A phenylalanine in the loop that begins the target's chain offered its aromatic face to the binder, among a mixture of greasy and acidic side chains. The target was a bacterial DUF1232 domain-containing protein, and the binder a three-helix miniprotein of 69 residues.

Target sequence: MRVSFDLSPRDLRYFKRILREARENARGKSEKEIASAAQTLLTNLQGVEVSDFIRKRIGVLAQLVAILEDTEWRLGNEDRARVVDALAYFAEPEDLIPDRIPVLGFLDDAIMIELVAEELRHDLDAYGDFCDFRKKEEKRHGKRQDAASREEWLKARRIQLHQRMRRRRRSRAGRSRSPRQSTLSLW

Starting binder: MPESWREVKAFVDLIVELAAENGLSASLAYFFGVEIGLMSKLEGETPEERARRAYRYARRRWREVLRRQ

All structures and binding outcomes here were computed, with no measured affinity behind them. Each variant was built on the best design so far, the incumbent, and compared with it.

The first variant combined I15Q+F31A+F32M. In the binder's first helix, Ile15 had rested on target Ile97; in its second, Phe31 had met target Phe5, Phe53 and Leu184, and Phe32 had met target Leu96 and Leu107. With these swaps the predicted complex was tighter, and the variant became the incumbent. Ala31 lay against target Phe5 and Leu186, while Gln15 and Met32 only grazed the surface. Binder Ser27 gained a hydrogen bond to the backbone of target Asp6. Shedding bulk may have let the helix settle, though no swap could be credited individually.

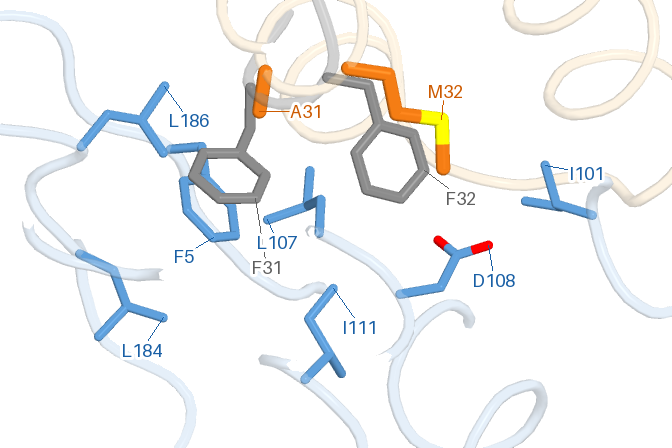
F31A and F32M near target Phe5, Leu107, Asp108 and Leu186, with old side chains gray, new ones orange and target residues blue. Here and below, any dashes link polar atoms that lie close in one sampled model; a bond that most other predictions lack is treated as absent in the text.

M1W replaced the binder's N-terminal methionine, which touched target Val48. The swap was computed to be unfavorable. Tryptophan kept that contact and reached target Phe106 as well, so the contacts did not explain the loss.

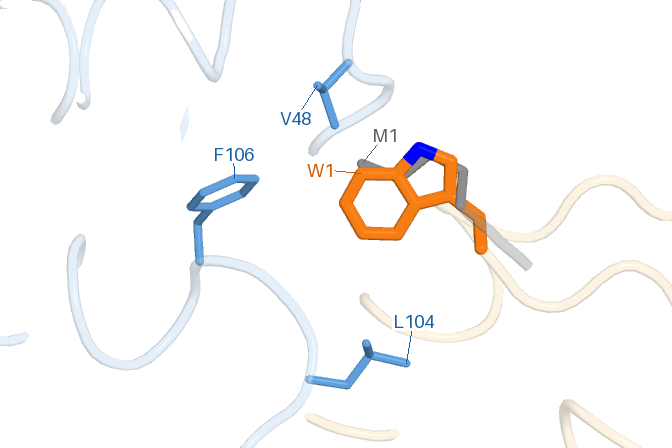
M1W beside target Val48, Leu104 and Phe106.

S27M altered the second-helix serine that lay against target Phe5 and bonded to the Asp6 backbone. Grafting it onto the incumbent loosened the predicted grip. Methionine still touched Phe5, but the hydrogen bond was gone, probably because its side chain had no hydroxyl to offer.

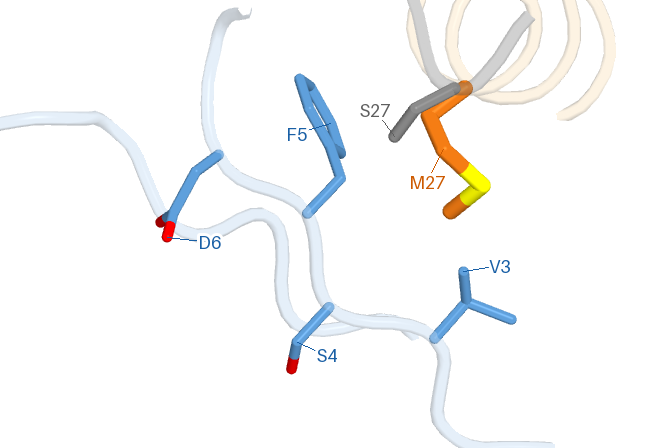
S27M beside target Ser4, Phe5 and Asp6.

L28F+A31I+V34A reworked the second helix, where Leu28 touched target Phe5, Asp11 and Phe15, Ala31 touched Phe5 and Leu186, and Val34 touched Leu186 and Trp187. This variant was predicted to bind far worse and was dropped. Phe28 reached target Leu107 and Ile111, and Ile31 reached Val3, but Ala34 scarcely met the target. Binder Ser27 and Glu35 lost their bonds to the target backbone, suggesting that the added bulk had unseated the helix.

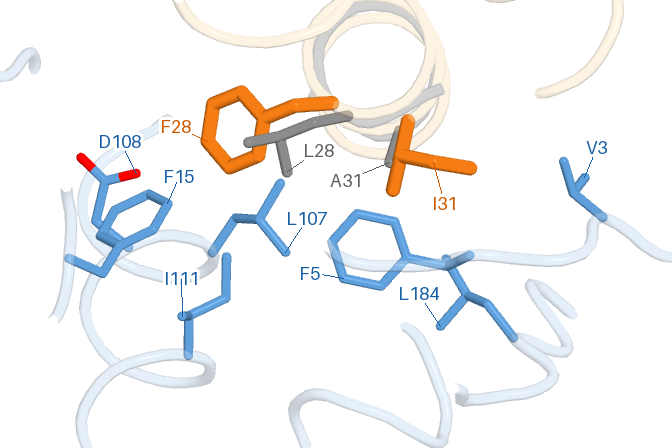
L28F and A31I among target Val3, Phe5, Phe15, Leu107 and Ile111.

Q15E put a charge on the first-helix glutamine that brushed target Ile101, Val103 and Leu104. Afterward the modelled binder held on about as tightly as the incumbent, which stayed. Glutamate rested against Leu104, and this peripheral position apparently accepted either amide or acid.

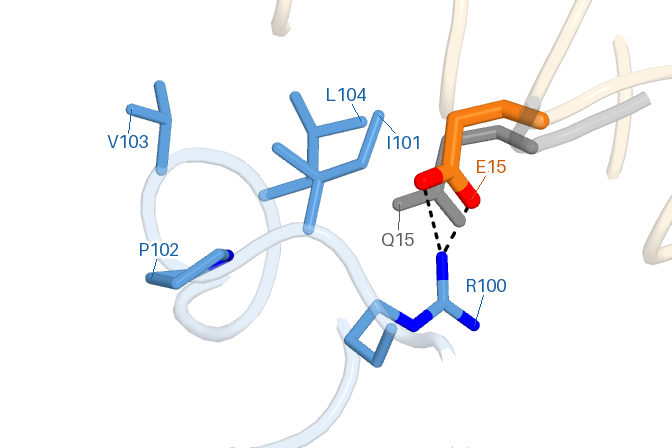
Q15E near target Ile101, Val103 and Leu104.

A31I, now alone, enlarged the alanine facing target Phe5 and Leu186. When it was introduced, the predicted complex was far weaker. Isoleucine added contacts with target Leu107 and Leu184, yet binder Ser27 lost its bond to Asp6, Leu28 left Phe5, and Ala51 left Trp187. The larger side chain probably acted as a wedge, gaining contacts at its neighbors' expense.

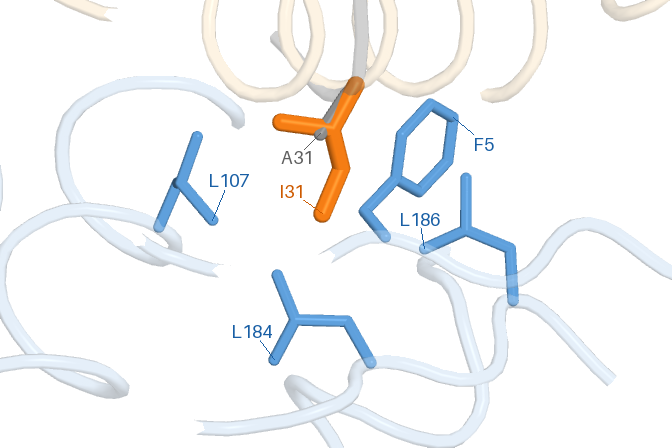
A31I among target Phe5, Leu107, Leu184 and Leu186.

Q15T+A31L+V34L changed the glutamine near target Leu104, the alanine on Phe5 and Leu186, and the valine on Leu186 and Trp187. The combination was computed to be strongly unfavorable. Thr15 touched Leu104, Leu31 reached Leu107 and Leu184, and Leu34 kept only Leu186. Binder Ser27 again lost its hold on target Phe5 and Asp6, consistent with crowding at position 31, though the swaps were not separated.

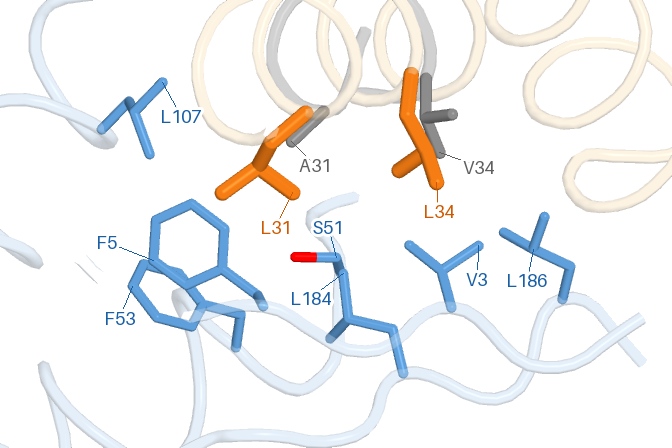
A31L and V34L near target Phe5, Leu107, Leu184 and Leu186.

In L28K+L38M+R52E, binder Leu28 had touched target Phe5, Asp11 and Phe15; Leu38 had touched Glu49, Ser51 and Trp187; and third-helix Arg52 had touched the target's Met1. Adding these swaps greatly loosened the predicted grip, and the binder shifted position. Lys28 left its old partners for a salt bridge with target Asp108, Met38 exchanged Ser51 for Val50, and Glu52 kept its contact. The ion pair may have been poor compensation for lost hydrophobic packing and the loss of Ser27's hydrogen bond.

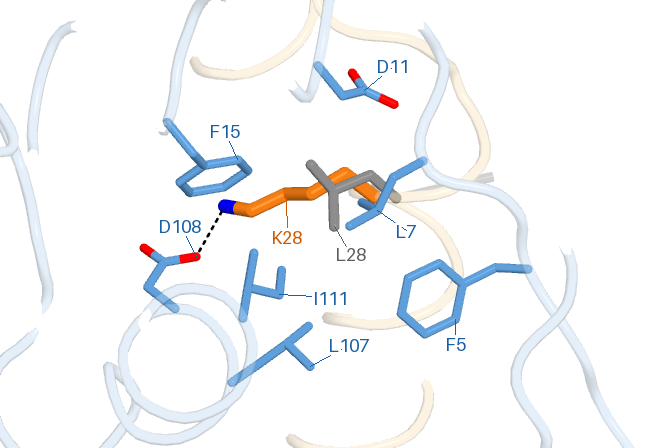
L28K among target Phe5, Asp11, Phe15 and Asp108.

Q15I+E35D+R50Y touched all three helices. Binder Gln15 skimmed target Leu104 and its neighbors, and Arg50 skimmed Glu49. Glu35 bonded to both backbone and side chain of target Ser51 and leaned on Ile54 and Leu107. The variant was dropped, with far worse predicted binding. It could not be placed reliably on the target, so no new contacts could be read.

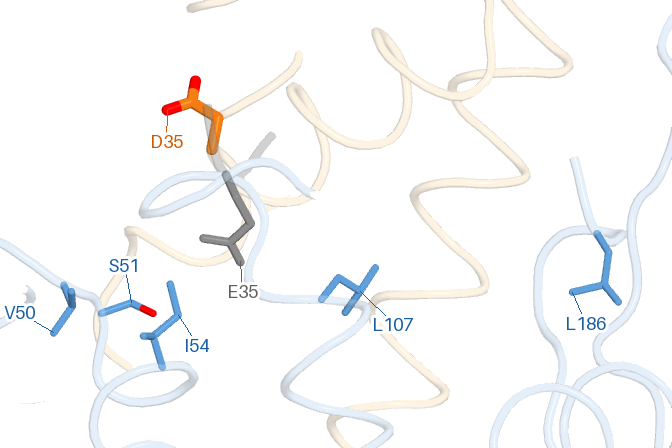
E35D with target Ser51, Ile54 and Leu107.

M1A+L24I+V34L changed the binder's Met1 on target Val48, its loop residue Leu24 on Tyr14, and its Val34 on Leu186 and Trp187. After these swaps it was expected to hold on far more loosely than the incumbent. No dependable binding arrangement emerged, leaving the cause unresolved.

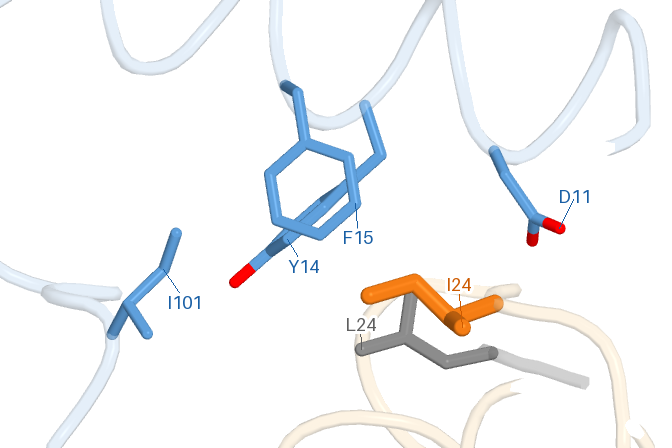
L24I with target Asp11, Tyr14 and Phe15.

A31V+M32I+E35L targeted the second helix: Ala31 on target Phe5 and Leu186, Met32 just reaching Leu107 and Asp108, and Glu35 bonded to Ser51. The predicted complex was far weaker, and its geometry was uncertain. Valine added bulk at position 31 and leucine could not make glutamate's hydrogen bonds; either might have contributed.

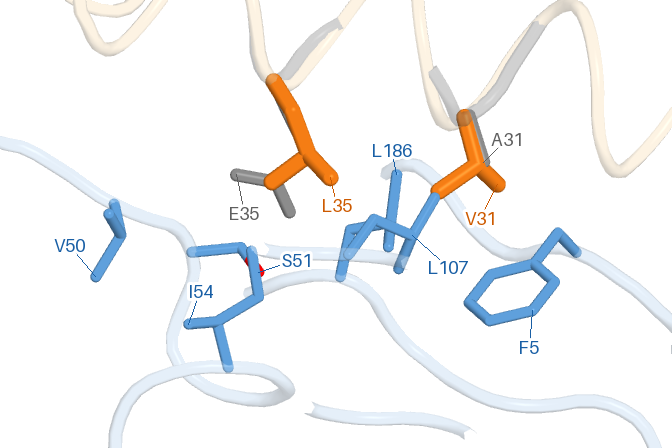
E35L and A31V laid onto the earlier design's pose, near target Phe5, Ser51, Ile54 and Leu107.

M32Q alone replaced the methionine that lightly touched target Leu107 and Asp108. The swap was computed to be favorable, and this variant became the incumbent. Glutamine lay against Leu107 and hydrogen-bonded to Asp108, while binder Leu38 gained target Val50 and Leu28 left Phe5. Glutamine probably suited this mixed patch because its methylenes could cover the leucine while its amide addressed the carboxylate.

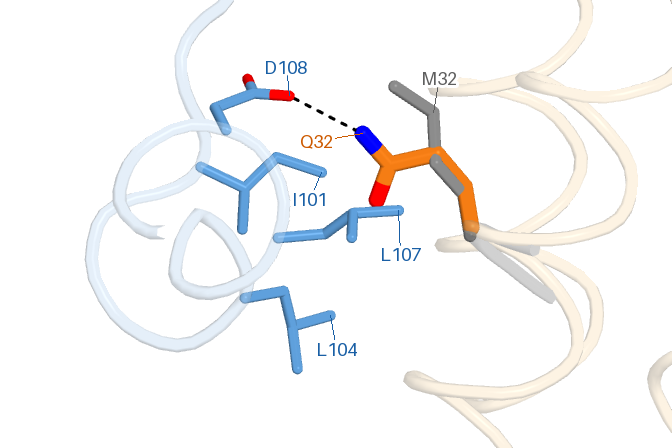
M32Q beside target Leu104, Leu107 and Asp108.

Q15I+Q32R+L66E changed that glutamine, bonded to target Asp108, along with Gln15, at the edge of target Leu104, and third-helix Leu66, which had no lasting target contact. Grafting them onto the incumbent sharply loosened the predicted grip. Arg32 formed a salt bridge with Asp108 and touched Leu104 and Leu107, Ile15 touched Leu104, and Glu66 stayed clear. Binder Met1 lost target Val103 and Phe11 lost Leu104, but the contacts hardly explained so large a decline.

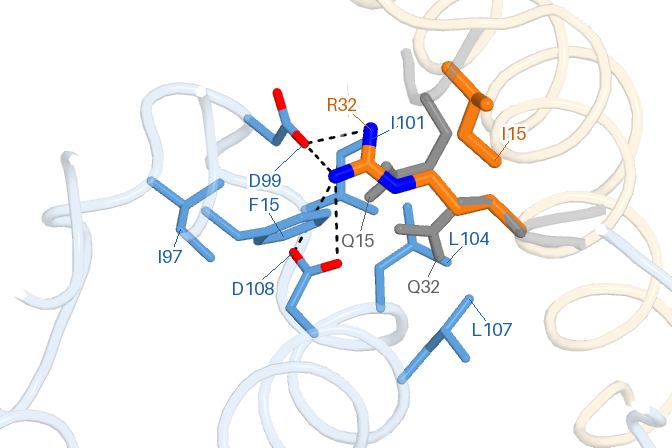
Q32R and Q15I near target Ile101, Leu104, Leu107 and Asp108.

E35D, by itself, shortened the glutamate bonded to target Ser51. The variant brought neither predicted gain nor loss, and the incumbent stayed. Aspartate left Ser51 and bonded instead to the backbone of target Phe106 and Leu107, with some rearrangement of the first helix's contacts. One set of hydrogen bonds seemed to substitute for another, so this swap was unlikely to have been the sole cause of the Q15I+E35D+R50Y result.

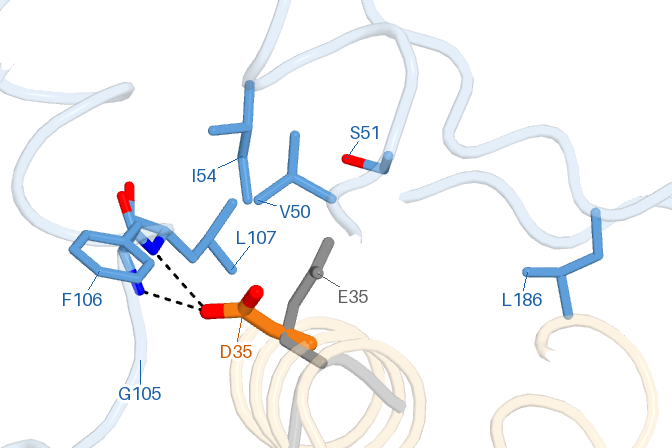
E35D among target Ser51, Gly105, Phe106 and Leu107.

N22D+Q32F+L38V altered binder Asn22 on target Tyr14, Gln32 on Leu107 and Asp108, and Leu38 on Glu49, Val50 and Ser51. Afterward the modelled binder held on more loosely than the incumbent. Asp22 kept Tyr14, and Val38 traded Ser51 for Trp187. Phe32 touched Leu107 and Asp108 without the hydrogen bond, a plausible but unisolated cause.

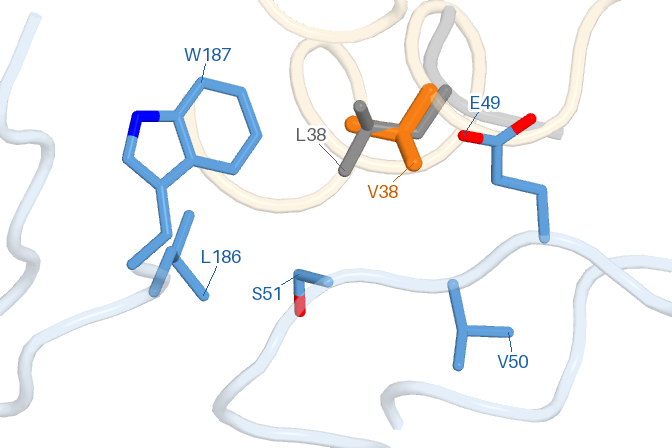
L38V near target Glu49, Val50, Ser51 and Trp187.

M1F+F11L+L14Q changed the binder's Met1 on target Val48 and Val103, and two first-helix residues, Phe11 on target Ile101 and Leu104, and Leu14 just touching Ile101. With these swaps the predicted complex was weaker. Phe1 and Gln14 kept the old contacts, while Leu11 exchanged Ile101 for Val103. Such modest changes gave no clear explanation.

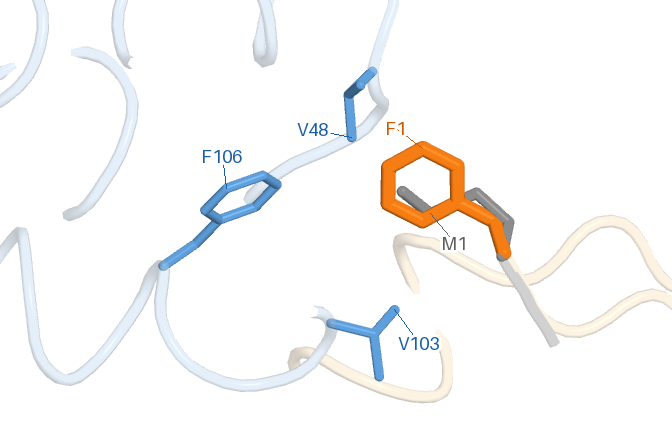
M1F beside target Val48, Val103 and Phe106.

The best design overall was the M32Q variant, which differed from the start by I15Q+F31A+F32Q. It was predicted to bind far better than the starting design, with a confidently modelled interface.

Final binder: MPESWREVKAFVDLQVELAAENGLSASLAYAQGVEIGLMSKLEGETPEERARRAYRYARRRWREVLRRQ

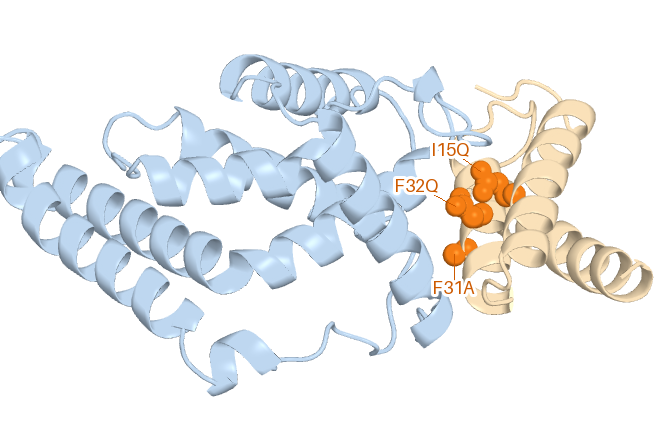
The final complex, with the target pale blue, the binder pale orange and side chains differing from the start shown as orange spheres.

The predictions favored a closely seated second helix with well-placed polar groups. On the binder, that meant alanine at 31 against target Phe5, serine at 27 for the Asp6 backbone, and glutamine at 32 spanning Leu107 and Asp108. Position 35 accepted either glutamate, bonded to target Ser51, or aspartate, bonded to the nearby loop backbone, and position 15 accepted glutamine or glutamate.

Around that core, the best design kept binder Ser25 bonded to target Asp11, along with hydrophobic contacts that were never tested singly: Leu28 on target Phe15, Val34 on Leu186 and Trp187, Leu38 on Val50, and Phe11 on Ile101 and Leu104. The predictions argued against enlarging position 31, giving up the hydroxyl at 27, or replacing the binder's Met1 with an aromatic residue. Neither variant that introduced a salt bridge to target Asp108 was favored, although both carried other swaps. Extra contacts tended not to pay when they cost an existing hydrogen bond.